# Substitutions in a minibinder against a Hungatella DUF3168 protein

The target is a DUF3168 domain-containing protein from Hungatella, possibly a single domain of it.

Target sequence: MYNEIVDKVAEQLSILFPPEQGYYIYTEAAAQELSSPCFYTGFLETSEKNTTLAGVYRSSFLYIRYFPGGSEQPSREIYRVLDILMEQRWIITLDHGFKLNGTGKNGRIEEANGGRFLSFSLQFSTFGIREKSEEEAMEGIEIR

Starting binder sequence: SLGRLREYYLNEEQLDAFGLRPDDDDLSHWEKLYRMVAFLEPILRRRMPGARLVYVEVNFDDDRRISSANVIIREPPPQ

Computed backbone of the complex, before any changes:
């Protein structure tokens, strides 16, 4: 599921920021020097919380980082990219048809190694109910 | 032996046709999910006696309505 979500987000990024316009999209930290301008996308955090009455809440935070590179106007490029990401409806349809709505859009401008970059994030959440299985109780009964 | 697991996906159109996308602001996400389970259980019991709901998972849209559902059932064991 998580690899598929990252792949779908990267695909959407490539539609919004085509490689023909000089954008690179990475999903792994490269051991080699990165080409710019570029995007990184991946998960920061995932969690599962069980509630009373067999409820399951799952929450995942996906990041999109944009590095303007050697642009003469890096802040203006960051603001343009941020506008596009904020306007996008982040609906991820998995291959089997299940939809995930990206919520909690958050954009933050950060500095690292003398350069500014955009740190953008989304939340994907699901709510589930797990029924108790009687067959699972039978596996451990025969202990001799 | 156990029956087979079966997985079903319900899209927005199917959920609307069953009335499973309430927009009632007085209902929590959990209450909407529990109502879906309560709707599905008698249908499953009637259509596939001896089957059980194993897992129901939903995602909500911006309007706090169920946008899709994943329903996992356990078929009855073979005789």

All structures and binding effects here are computed, not measured.

## Round 1: W30→F

What does W30→F in the binder do to binding?

It impairs predicted binding, so the starting design remains the parent sequence. From the binder's second helix, W30 lies against target T51, G55, V56, Y57 and F127. Phenylalanine keeps only G55 and F127. It is still aromatic, but its smaller ring probably cannot span the surface that the indole covers.

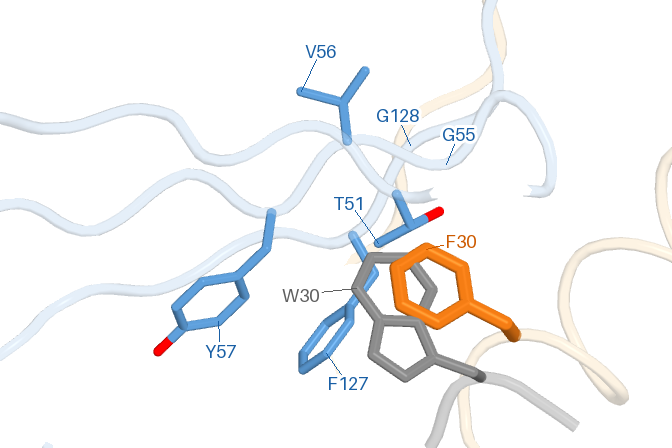
W30→F near target T51, G55, V56, Y57 and F127, with the old side chain gray, the new one orange and target residues blue. Dashes in these pictures mark polar contacts in a single prediction; some don't hold up in repeat predictions, and the text doesn't count them.

## Round 2: D25→P and N59→S

Are D25→P and N59→S together positive, negative or null for affinity?

Positive, the prediction says, and this variant becomes the parent sequence. Binder position 25 sits in a loop and has no lasting target contact with either residue. On the binder's second strand, N59 touches target F98, K99 and L100 and hydrogen bonds to N101 and the S125 backbone. Serine keeps F98 and bonds to the K99 backbone instead. The smaller side chain may fit more comfortably, though this round cannot separate the two substitutions.

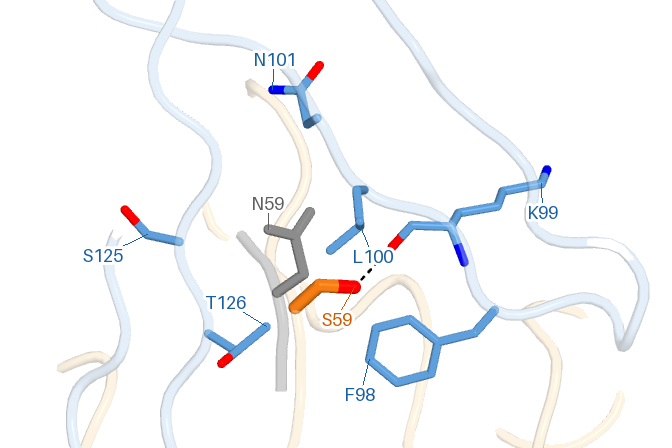
N59→S beside target F98, K99, L100, N101 and S125.

## Round 3: L53→D and Y55→Q

How does the variant with L53→D and Y55→Q stack up against the parent sequence?

Far behind in predicted binding, and it is dropped. On the binder's second strand, L53 grazes target E131, while Y55 rests against target V56, G128, I129 and R130. The variant cannot be placed reliably on the target. Losing the aromatic ring and putting an acid near E131 are both plausible causes.

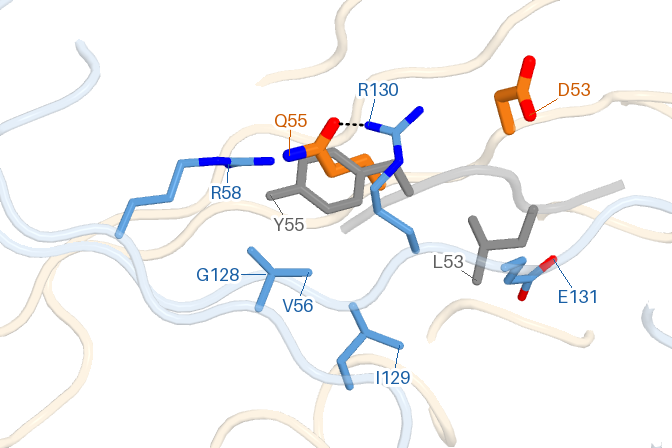
L53→D and Y55→Q with target V56, R58 and G128 through E131.

## Round 4: F60→I and S68→F

What happens to affinity with F60→I and S68→F?

Predicted affinity falls sharply, and neither is kept. Binder position 60, on the second strand, touches target F127 either way. On the third strand, S68 contacts target F98 and hydrogen bonds to the K99 backbone, whereas phenylalanine loses that bond and meets I91, K99 and N101. Binder E12 also switches its salt bridge from target K99 to R89, and binder S59 leaves F98. The pair seems to shift this end of the interface into a poorer fit.

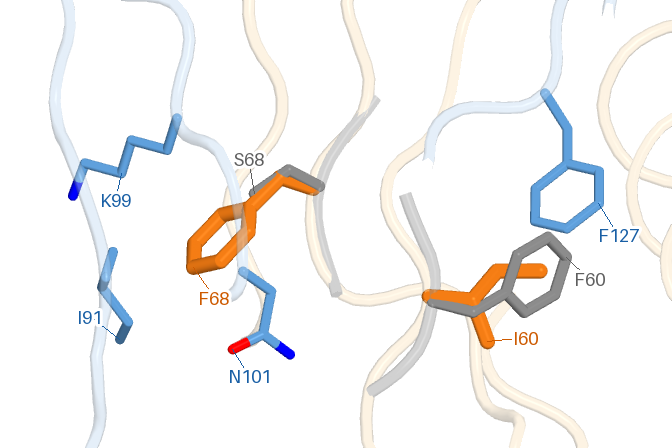
F60→I and S68→F near target I91, K99, N101 and F127, with the old binder laid onto the new pose.

## Round 5: E57→Q

Is there any binding benefit from E57→Q?

Neither benefit nor harm is predicted, so the parent sequence stands. E57, on the binder's second strand, forms a salt bridge with target R58, hydrogen bonds to T126 and touches G128. Glutamine has a similar shape without the charge, and keeps only the bond and contact with T126. The salt bridge therefore appears dispensable.

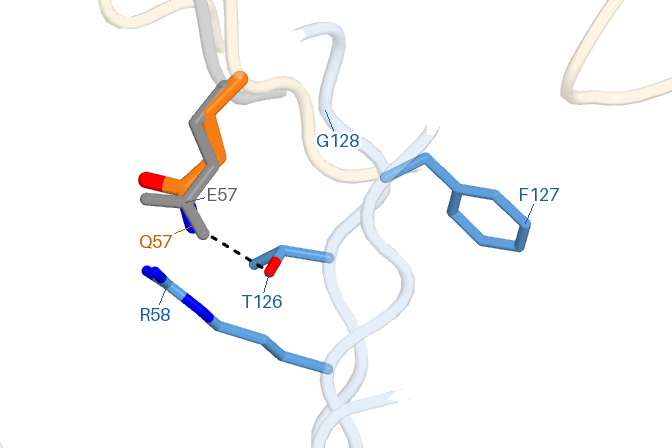
E57→Q beside target R58, T126 and G128.

## Round 6: H29→L and W30→S

Is pairing H29→L with W30→S a good or bad idea for binding?

A bad one: modelled binding drops steeply, and the pair is discarded. In the binder's second helix, leucine preserves the contact of H29 with target F127. Serine at 30 also touches F127, but loses target G55, V56 and Y57, and binder Y55 slips off target V56. Given round 1, removing the indole probably contributes.

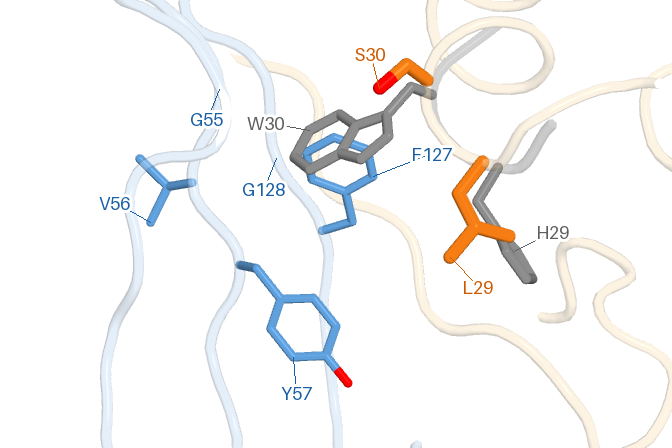
H29→L and W30→S with target G55, V56, Y57 and F127.

## Round 7: L33→F and D61→N

What effect do L33→F and D61→N have on binding?

They greatly impair computed binding and are not carried forward. L33, in the binder's second helix, nestles against target F127, G128 and I129, while D61 on the second strand only brushes target N101. No dependable pose emerges for the variant. A rigid ring may be too bulky for the space leucine fills, but D61→N cannot be ruled out.

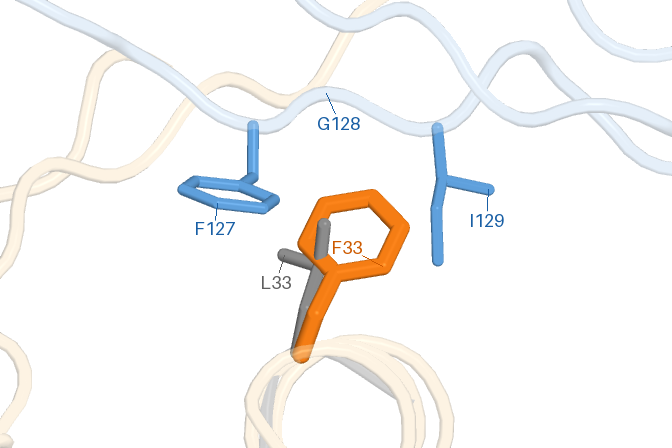
L33→F near target F127, G128 and I129, with the variant laid onto the earlier design's pose.

## Round 8: S68→D

Does S68→D rate as positive, negative or null for affinity?

Negative, by prediction, so serine stays. Aspartate on the binder's third strand retains the contact with target F98 and the hydrogen bond to the K99 backbone, and now leans on K99 too. Elsewhere, binder Y34 gains target L53, but binder E12 loses its salt bridge to K99. The new acid may disturb that pairing without replacing it.

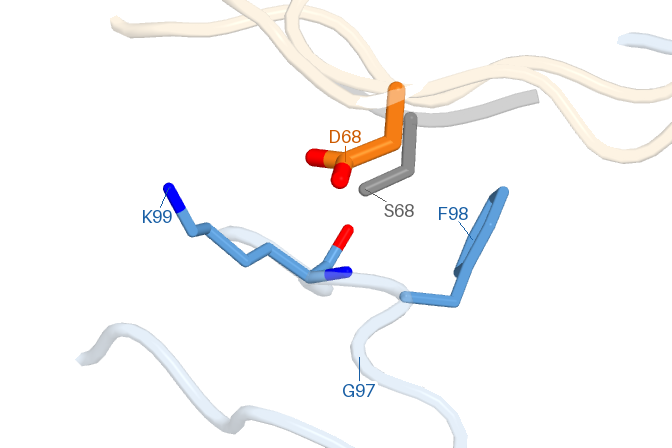
S68→D beside target G97, F98 and K99.

## Round 9: W30→K and R52→Q

Where does the variant with W30→K and R52→Q stand against the parent sequence?

Far behind on modelled binding, and it is set aside. Lysine at binder position 30 touches only target T52, giving up G55, V56, Y57 and F127, and binder Y55 loses target V56. On the second strand, R52 has no persistent partner, while glutamine reaches target S133. A flexible, charged chain is likely a poor replacement for tryptophan's flat face, though its effect is not isolated here.

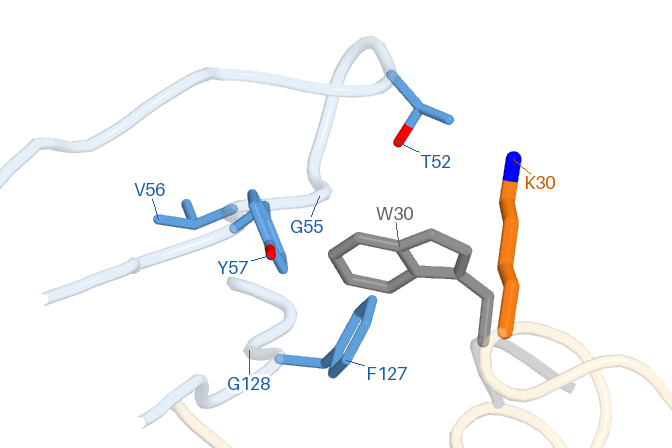
W30→K with target T52, G55, V56, Y57 and F127.

## Round 10: S59→N

What does S59→N do to affinity for the target?

It lowers predicted affinity, so S59 is retained. Restoring asparagine to the binder's second strand brings back contacts with target K99 and L100 and hydrogen bonds to N101 and S125, and binder Y9 picks up target G97. Because P25 is unchanged, this isolates a preference for serine. The contacts alone do not explain it; perhaps burying the amide costs more than its bonds repay.

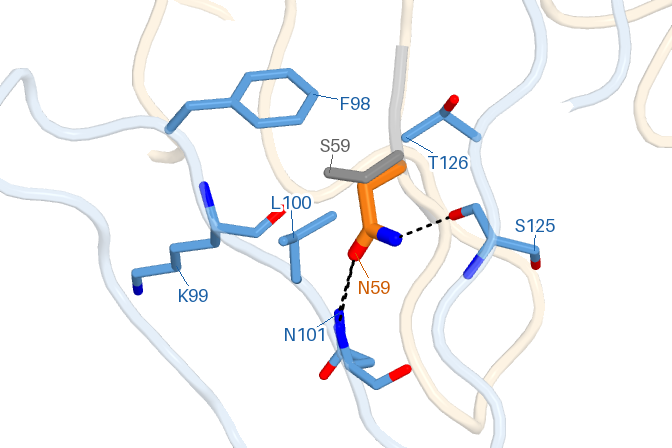
S59→N beside target F98, K99, L100, N101 and S125.

## Round 11: W30→Q and L33→V

Does binding gain anything from W30→Q and L33→V?

Nothing: the pair is a large predicted liability and is left behind. In the binder's second helix, glutamine keeps only target F127 among tryptophan's partners, and the shorter valine loses target G128. Binder H29 and F60 also part from F127, and binder Y55 from target V56. Shrinking both side chains appears to loosen the surrounding hydrophobic cluster.

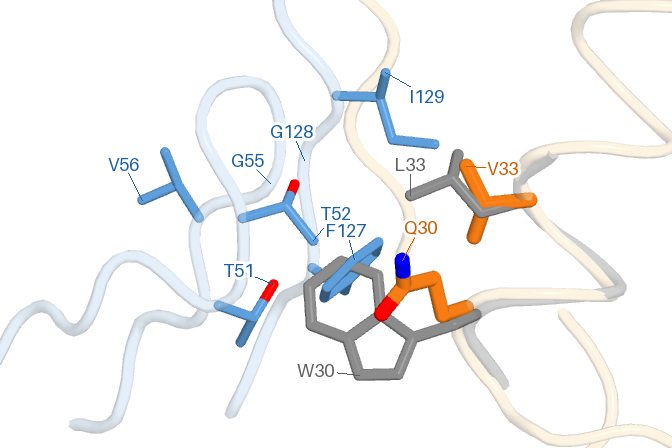
W30→Q and L33→V near target G55, V56, F127, G128 and I129.

## Round 12: E41→K

Is E41→K a good or bad move for binding?

A good one: predicted affinity rises, and K41 joins P25 and S59 in the parent sequence. Glutamate here, in the binder's second helix, has no stable target contact. Lysine lies against target E131 and forms a salt bridge with it. Replacing a like charge with a complementary one is the likely reason for the gain.

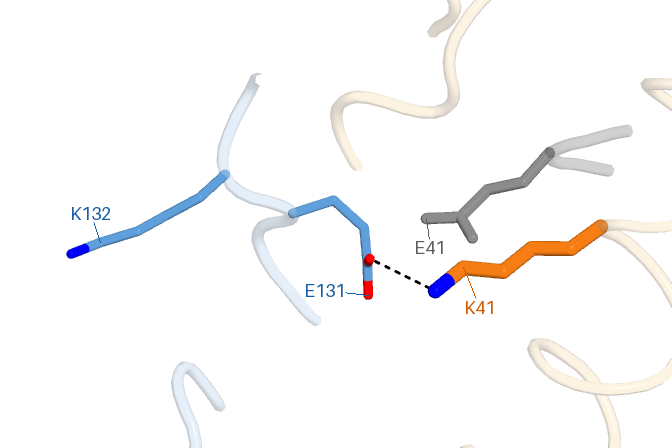
E41→K beside target E131 and K132.

## Round 13: E57→K and D61→R

How do E57→K and D61→R affect binding?

They impair it in the prediction, and the parent sequence is unchanged. On the binder's second strand, K57 touches target F98 and T126 but loses the R58 salt bridge and the T126 hydrogen bond. D61 skims target N101, whereas arginine sits near the similarly charged target R89. Binder D62 also loses its bond to N101. Lost hydrogen bonds and charge repulsion could both contribute.

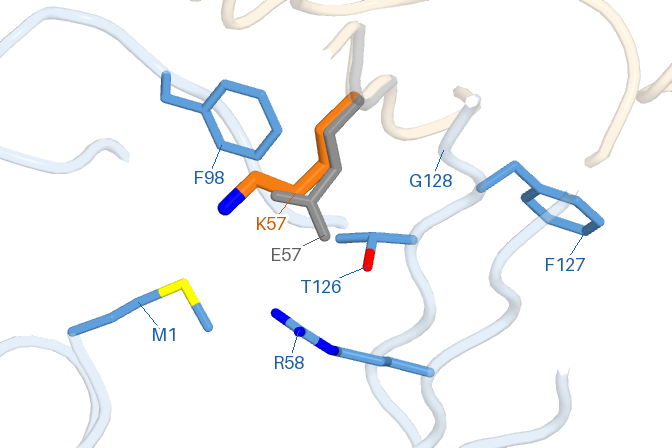
E57→K with target R58, F98 and T126.

## Round 14: V56→R and V58→I

Positive, negative or null: how do V56→R and V58→I rate for affinity?

Strongly negative, as computed, so both valines stay. Binder V56 and V58 make backbone hydrogen bonds with target I129 and F127 respectively, pairing the second strand with a target strand, and V58 also leans on F127. The variant has no trustworthy pose. Added bulk or charge may disrupt the pairing, but neither substitution is tested alone.

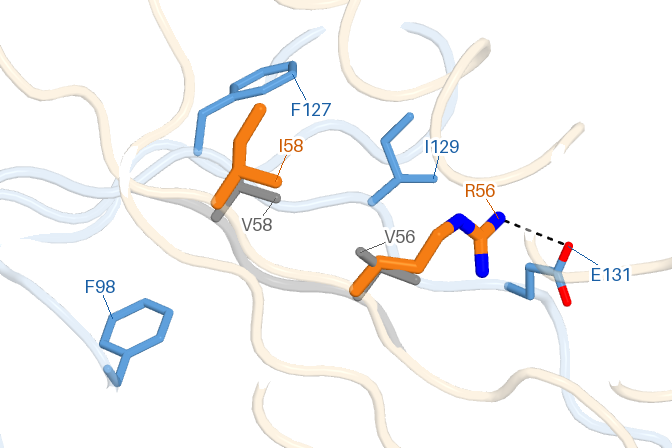
V56→R and V58→I near target F98, F127, I129 and E131.

## Round 15: L2→V

How does the L2→V variant compare with the parent sequence?

Roughly level in predicted binding, and L2 stays. This loop residue near the binder's N terminus makes only glancing contact with target E135, and valine has no consistent contact. The position seems to contribute little to the interface.

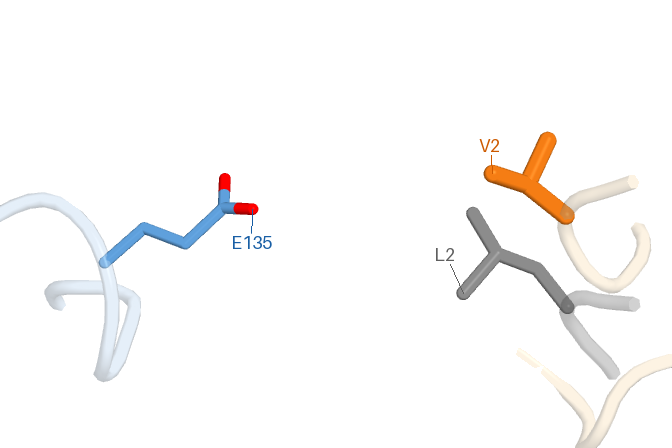
L2→V near target E135.

## Round 16: F60→R and D61→A

What becomes of affinity with F60→R and D61→A?

It is predicted to fall a long way, so neither is adopted. Binder F60 rests on target F127, while arginine only grazes F127 and N101. Binder A61 trades aspartate's faint contact with target N101 for backbone hydrogen bonds to R89 and N101. Meanwhile binder W30, L53 and D62 lose their links to target Y57, E131 and N101, respectively. The new bonds probably cannot offset the weaker packing.

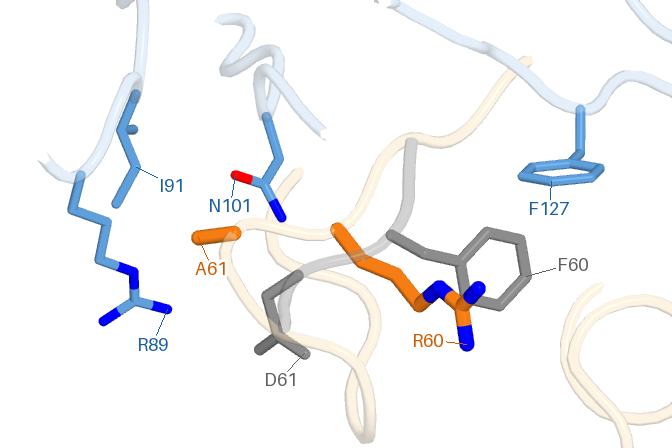
F60→R and D61→A with target R89, I91, N101 and F127.

## Round 17: E57→L

Does E57→L bring any binding benefit?

None: it is a predicted liability, and E57 remains. Leucine at this binder position touches target F98 and T126 but can form neither the R58 salt bridge nor the T126 hydrogen bond. Since glutamine keeps that hydrogen bond and is tolerated, the polar link to T126 looks like the more important one.

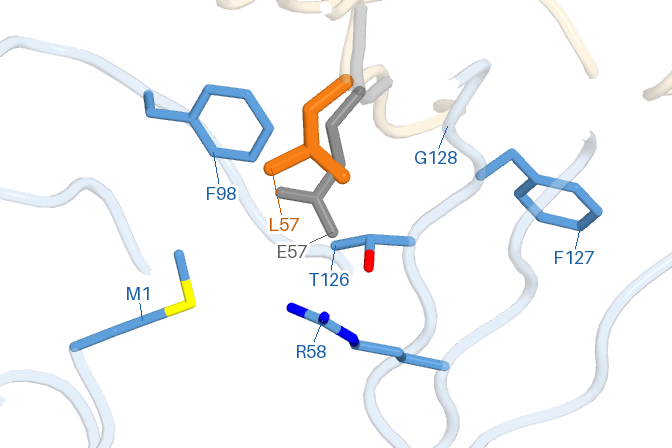
E57→L beside target R58, F98 and T126.

## Round 18: L33→P and Y34→F

Are L33→P and Y34→F good or bad for binding?

Bad: expected binding drops heavily, and both are rejected. Proline at binder position 33 keeps target F127 and I129 but loses G128. Phenylalanine at 34 keeps target I129 and exchanges target L53 for F127. Binder V37 and F60 gain interactions, but W30 leaves target T51 and G55, and H29 leaves F127. Proline lacks the backbone NH a helix needs, so it may distort the second helix, although the pair is only tested together.

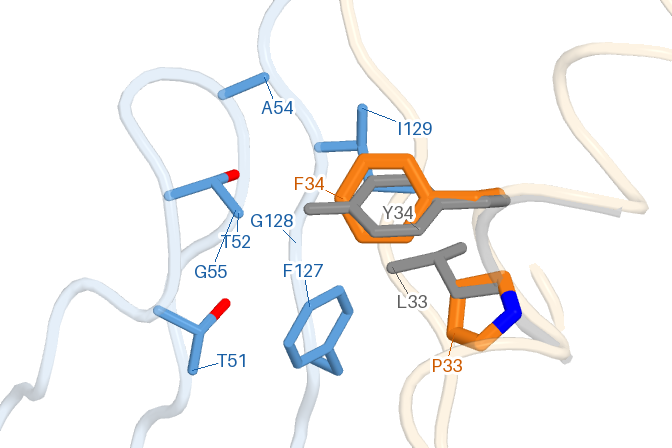
L33→P and Y34→F near target T51, G55, F127, G128 and I129.

## Round 19: V37→R and V56→I

What do V37→R and V56→I do to binding?

They leave predicted binding about the same, and the parent sequence holds. In the binder's second helix, V37 lightly touches target I129 and E131; arginine settles against both and forms a salt bridge with E131. Isoleucine at binder position 56 preserves the backbone bond to target I129. The new bridge may add little because binder K41 already pairs with E131, or the substitutions may offset each other.

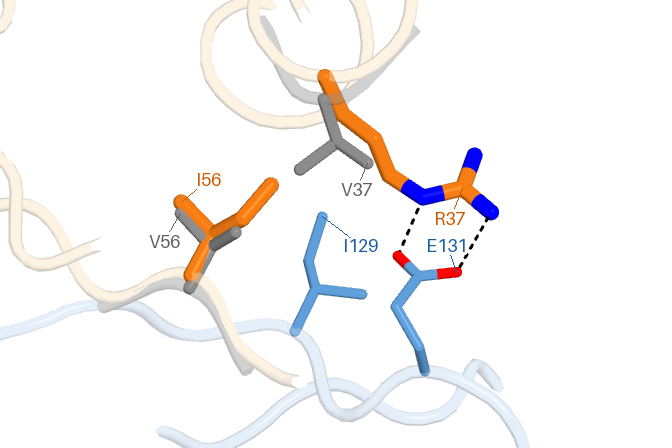
V37→R and V56→I beside target I129 and E131.

## The design with D25→P, N59→S and E41→K

Which design comes out best overall?

The round 12 variant does. Its predicted binding is far better than that of the starting design, and its interface is modelled with confidence.

Final binder sequence: SLGRLREYYLNEEQLDAFGLRPDDPDLSHWEKLYRMVAFLKPILRRRMPGARLVYVEVSFDDDRRISSANVIIREPPPQ

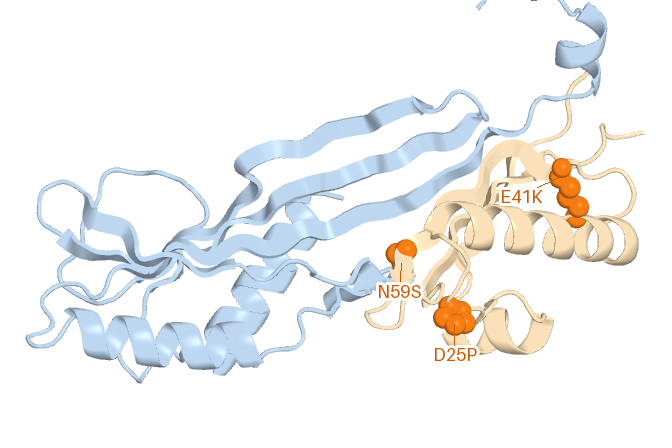
The final complex, with the target pale blue, the binder pale orange and the side chains changed by D25→P, N59→S and E41→K as orange spheres.

## What does this target want from a binder?

The predictions favor a binder strand whose V54, V56 and V58 pair through the backbone with target E131, I129 and F127, with the ring of binder Y55 alongside. They also favor close packing around target F127, supplied by binder H29, a broad tryptophan at 30, leucine at 33 and phenylalanine at 60. Tryptophan has the most direct support, since the others change only in paired substitutions.

Around that core, the predictions favor a positive side chain at binder position 41 facing target E131, glutamate or glutamine at 57 to hydrogen bond with target T126, and small serines at 59 and 68 beside target F98 and the K99 backbone.

In the binder, they argue against shrinking W30, and against leucine at 57, asparagine at 59 and aspartate at 68. Paired substitutions further suggest avoiding proline or a change of size at 33, a bulky ring at 68, and new charges at 53, 56 or 60. Extra hydrogen bonds and salt bridges do not by themselves ensure better predicted binding.